# Antibody mutations against the pyrin domain of myeloid cell nuclear differentiation antigen

The target is the pyrin domain of myeloid cell nuclear differentiation antigen from Macaca fascicularis.

Target sequence: MANEYKKILLLKGLELMDEYHFIIIKSLLAYDLGLTTKMQEEYNRIKISDLMEKKFQGVACVDKLIELAKDMPPLKNLVNNLRKERSK

Starting antibody Fv, numbered sequentially along each chain: VH: QLQLQESGPGLVKPSETLTLTCTVSGGSVITRNESWVWIRQPPGKGLEWIGHIDHKGSTYYNPSLKSRVTVSVDTSKNQFSLKLNSVAATDTALYYCARLVSTPGLLAFDIWGQGTLVTVSS VL: QSALTQPASVSGSPGQSITISCTGTSSNIGLFDLVSWYQQHPGKAPELMIYKTSTRASGVSDRFSGSKSGNTASLTISGLQAEDEADYYCSSITISDNWVFGGGTKLTVL

All structures and binding outcomes here come from computation, not measurement.

## Design 1: heavy proline 104 to valine, light aspartate 33 to histidine

Mutating heavy proline 104 to valine and light aspartate 33 to histidine is predicted to diminish binding sharply. In the starting design, heavy Pro104 in CDR-H3 rests against target Glu19, while light Asp33 in CDR-L1 has a backbone hydrogen bond to target Ser27. The mutant cannot be placed reliably on the target, so contacts cannot explain the loss or assign it to either mutation. The starting design remains the current lead.

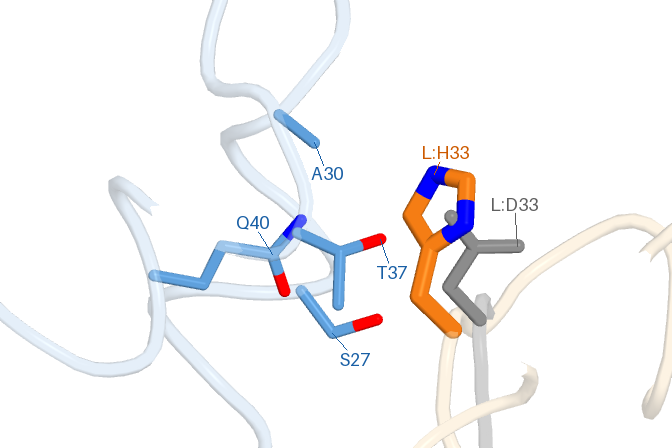
Light aspartate 33 to histidine, with the old side chain gray, the new one orange, and target Ser27, Ala30, Thr37 and Gln40 blue. Dashes in these pictures mark polar contacts in a single prediction; only those that persist from model to model count as bonds in the text.

## Design 2: heavy leucine 107 to phenylalanine

With heavy leucine 107 changed to phenylalanine, the antibody is predicted to bind more tightly. The leucine, in CDR-H3, lies against target Tyr20 and Ile23. Phenylalanine keeps those contacts and also reaches target Ile24, so its broad ring probably covers this hydrophobic helix face more fully. Nearby, heavy Pro104 gains contact with target Glu41. This design becomes the current lead.

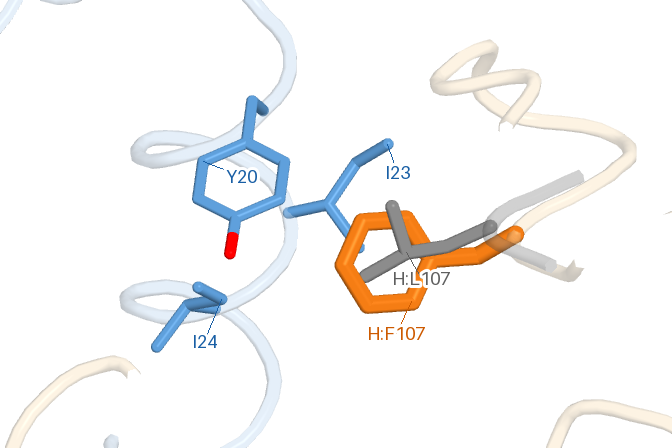
Heavy leucine 107 to phenylalanine, beside target Tyr20, Ile23 and Ile24.

## Design 3: heavy threonine 103 to phenylalanine, light phenylalanine 32 to threonine

Changing heavy threonine 103 to phenylalanine and light phenylalanine 32 to threonine leaves predicted binding about the same. Heavy position 103 only grazes the target with either side chain. The smaller light Thr32 keeps target Leu28 but gives up Ile24. Light Leu31 also loses target Leu28, while light Ile93 gains target Tyr20, which may offset the losses. Neither mutation is kept.

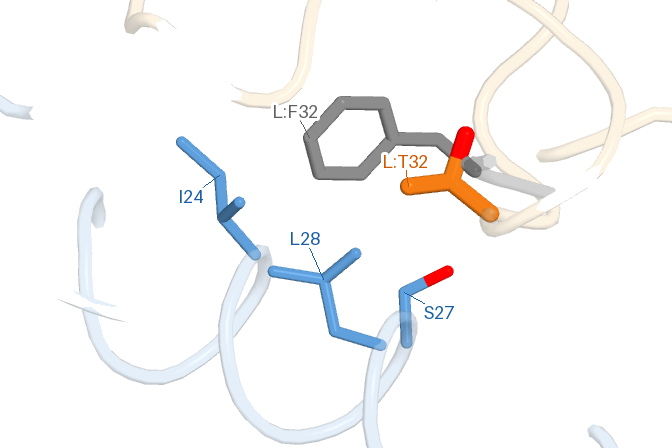
Light phenylalanine 32 to threonine, with target Ile24, Ser27 and Leu28.

## Design 4: heavy proline 104 to histidine

Heavy proline 104 to histidine comes out behind the current lead in the prediction. Proline sits against target Glu19 and Glu41. Histidine leaves Glu19 and lies against target Glu41 and Glu42, hydrogen bonding to their backbone. Proline restricts its own backbone, so the new bonds may not repay the cost of a looser CDR-H3. The mutation is dropped.

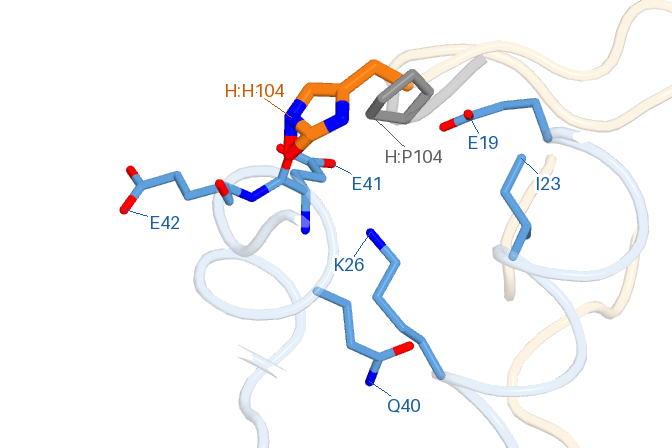
Heavy proline 104 to histidine, among target residues including Glu19, Glu41 and Glu42.

## Design 5: heavy proline 104 to serine, light aspartate 97 to serine

A design combining heavy proline 104 to serine with light aspartate 97 to serine is predicted to bind more weakly. Heavy Ser104 contacts target Glu41 and hydrogen bonds to its backbone, but loses Glu19. In CDR-L3, the hydrogen bonds from light Asp97 to target Tyr20 and His21 give way to a backbone bond with Tyr20. Either change could contribute, and neither is carried forward.

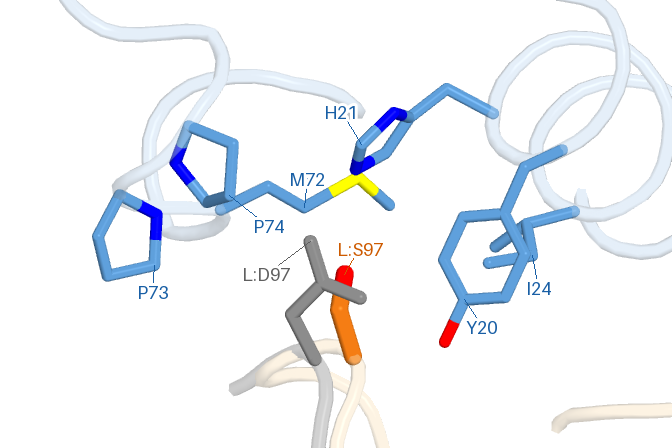
Light aspartate 97 to serine, near target Tyr20, His21 and Met72.

## Design 6: heavy proline 104 to arginine

Mutating heavy proline 104 to arginine is predicted to diminish binding. A positive charge might seem suited to target Glu19 and Glu41, yet arginine only brushes the residues that proline sat firmly against, and forms no salt bridge. Fit and loop shape appear to matter more here than charge. The current lead stands.

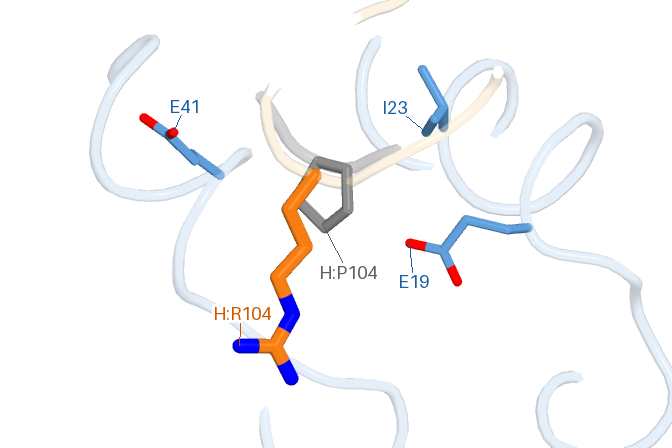
Heavy proline 104 to arginine, with target Glu19, Ile23 and Glu41.

## Design 7: heavy proline 104 to serine

On its own, heavy proline 104 to serine falls behind in the prediction. Serine retains contact with target Glu41 but not Glu19. This mutation could therefore account for the setback in design 5 without any help from light Ser97. With such different replacements all faring worse, proline's rigid ring is the likely asset, and it stays.

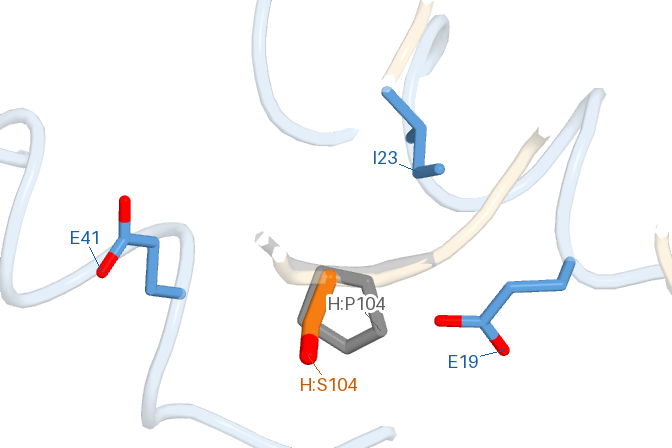
Heavy proline 104 to serine, with target Glu19, Ile23 and Glu41.

## Design 8: heavy asparagine 33 to tyrosine, heavy threonine 103 to tyrosine

With heavy asparagine 33 and heavy threonine 103 both mutated to tyrosine, the antibody is predicted to bind far more weakly. Heavy Asn33 in CDR-H1 skims target Glu19, and heavy Thr103 skims target Glu19 and Ile23. The bulky rings might crowd this edge, but the modelled complex is too uncertain to show a cause. Both mutations are discarded.

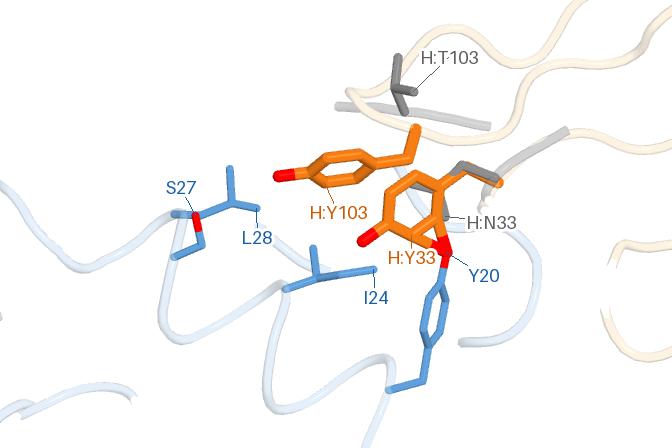
Heavy threonine 103 to tyrosine and asparagine 33 to tyrosine, with the old binder overlaid on the new pose near target Tyr20, Ile24, Ser27 and Leu28.

## Design 9: light isoleucine 95 to threonine, light aspartate 97 to valine

Together, light isoleucine 95 to threonine and light aspartate 97 to valine are predicted to boost binding. Light position 95 has only glancing contact with target Asp71 and Met72, before and after. Light Val97 trades aspartate's hydrogen bonds to target Tyr20 and His21 for nonpolar contact with Tyr20 and Met72. Valine is cheaper to remove from water than a charged group, which may explain the gain, although neither mutation is tested alone. Both enter the current lead.

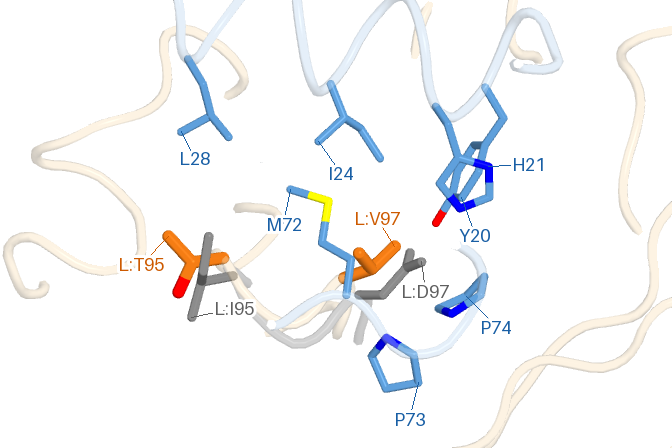
Light aspartate 97 to valine and isoleucine 95 to threonine, near target Tyr20, His21 and Met72.

## Design 10: heavy threonine 103 to valine

Heavy threonine 103 to valine comes out about level in the prediction. Valine replaces a hydroxyl with a methyl group while keeping the branched shape, and both residues scarcely reach target Glu19 and Ile23. Polarity seems to matter little at this rim position, and threonine is retained.

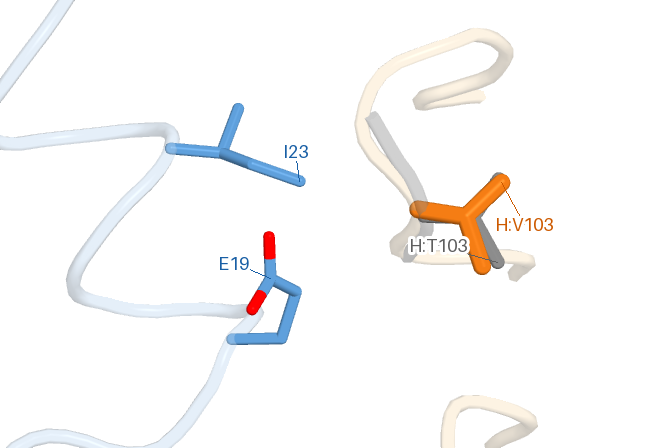
Heavy threonine 103 to valine, beside target Glu19 and Ile23.

## Design 11: heavy tyrosine 60 to alanine, light leucine 31 to methionine

Predicted binding is essentially unchanged by heavy tyrosine 60 to alanine plus light leucine 31 to methionine. Alanine removes the CDR-H2 ring that leaned on target His21 and Pro74, while methionine preserves leucine's contact with target Leu28. Elsewhere, light Trp99 settles against target Tyr20, and heavy Pro104 loses target Glu19. Heavy Tyr60 may be dispensable, or the other changes may mask its loss. The current lead is unchanged.

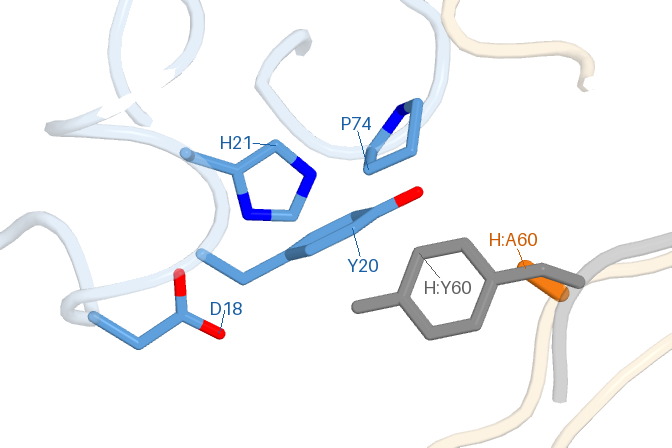
Heavy tyrosine 60 to alanine, with target Asp18, Tyr20, His21 and Pro74.

## Design 12: light leucine 31 to alanine

Light leucine 31 to alanine comes out ahead in the prediction. Leucine pressed against target Leu28, whereas alanine only grazes Ser27 and Leu28, so local contacts do not explain the gain. However, light Lys52 in CDR-L2 now forms a salt bridge with target Glu41. The smaller side chain may let the light chain settle differently. This design becomes the current lead.

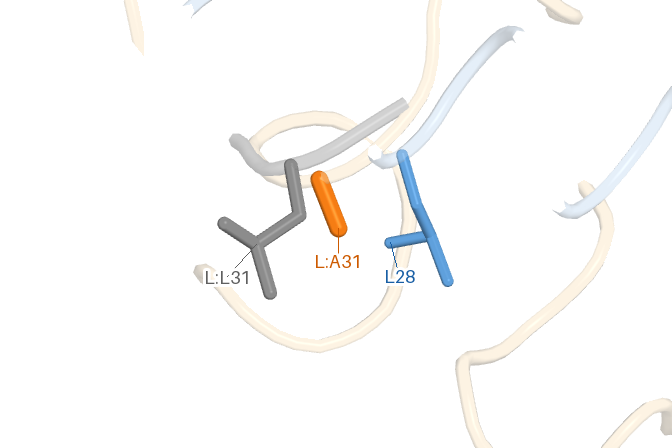
Light leucine 31 to alanine, beside target Leu28.

## Design 13: light lysine 52 to tyrosine

After mutation of light lysine 52 to tyrosine, the antibody is predicted to bind about as tightly as before. The salt bridge to target Glu41 gives way to faint contact with target Ile23, and heavy Pro104 loses target Glu19. This suggests that the bridge alone does not explain design 12, and that the value of heavy Pro104 goes beyond touching Glu19. Lysine stays.

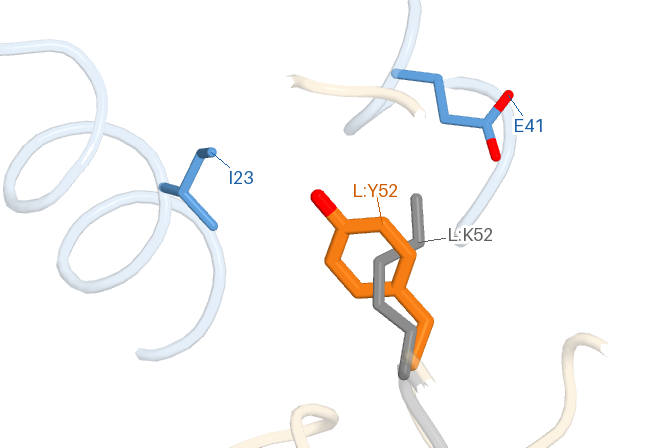
Light lysine 52 to tyrosine, with target Ile23 and Glu41.

## Design 14: heavy phenylalanine 107 to isoleucine, light valine 97 to tyrosine

Pairing heavy phenylalanine 107 to isoleucine with light valine 97 to tyrosine is predicted to diminish binding. Heavy Ile107 still meets target Tyr20, Ile23 and Ile24. Light Tyr97 leaves target Tyr20, spreads across Ile24, Leu28, Asp71 and Met72, and hydrogen bonds to the backbone of Leu68.

Elsewhere, heavy Ser58 meets target Pro74, light Trp99 leans on target Tyr20, and light Asp33 hydrogen bonds to target Thr37, but heavy Pro104 loses target Glu41. The added contacts do not explain the decline. Either losing the phenylalanine ring or accommodating tyrosine could worsen the fit, and neither mutation is kept.

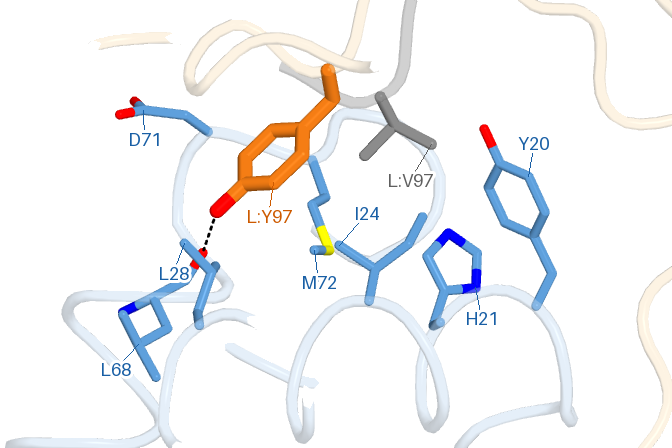
Light valine 97 to tyrosine, among target residues including Tyr20, Ile24, Leu28, Leu68 and Met72.

## The final design

Design 12 is the best overall and is predicted to bind far more tightly than the start. It carries heavy leucine 107 to phenylalanine, light isoleucine 95 to threonine, light aspartate 97 to valine and light leucine 31 to alanine, and its interface is modelled with confidence.

Final sequence: VH: QLQLQESGPGLVKPSETLTLTCTVSGGSVITRNESWVWIRQPPGKGLEWIGHIDHKGSTYYNPSLKSRVTVSVDTSKNQFSLKLNSVAATDTALYYCARLVSTPGLFAFDIWGQGTLVTVSS VL: QSALTQPASVSGSPGQSITISCTGTSSNIGAFDLVSWYQQHPGKAPELMIYKTSTRASGVSDRFSGSKSGNTASLTISGLQAEDEADYYCSSITTSVNWVFGGGTKLTVL

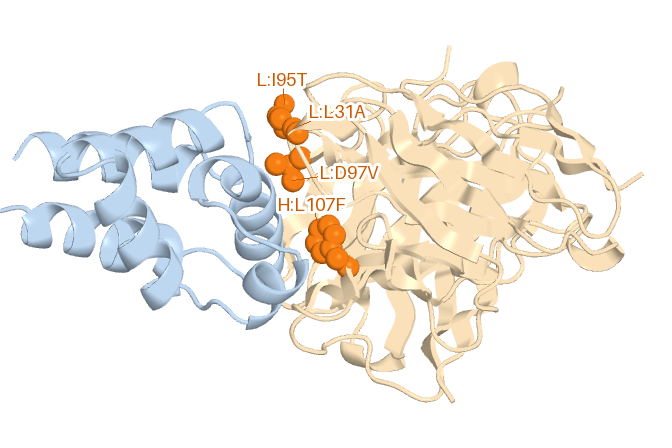
The final complex, with the target pale blue, the binder pale orange, and side chains that differ from the start as orange spheres.

## What this target wants from a binder

The predictions favor close hydrophobic coverage of the target helix bearing Tyr20, Ile23, Ile24 and Leu28. An aromatic ring at heavy position 107 suits this surface, alongside heavy Leu100 and light Phe32, Leu34 and Ile93. Light Trp99 adds a hydrogen bond to target Tyr20, and light Asp33 a backbone bond to target Ser27.

They also favor proline at heavy position 104, against target Glu19 and Glu41, and a small side chain at light position 31. Compact, nonpolar light Val97 appears to suit target Tyr20 and Met72, though its support comes only in combination with light Thr95.

The predictions argue against replacing heavy Pro104, placing tyrosines at both heavy positions 33 and 103, or combining heavy Ile107 with light Tyr97. Extra hydrogen bonds or a salt bridge around the rim do not by themselves signal tighter predicted binding.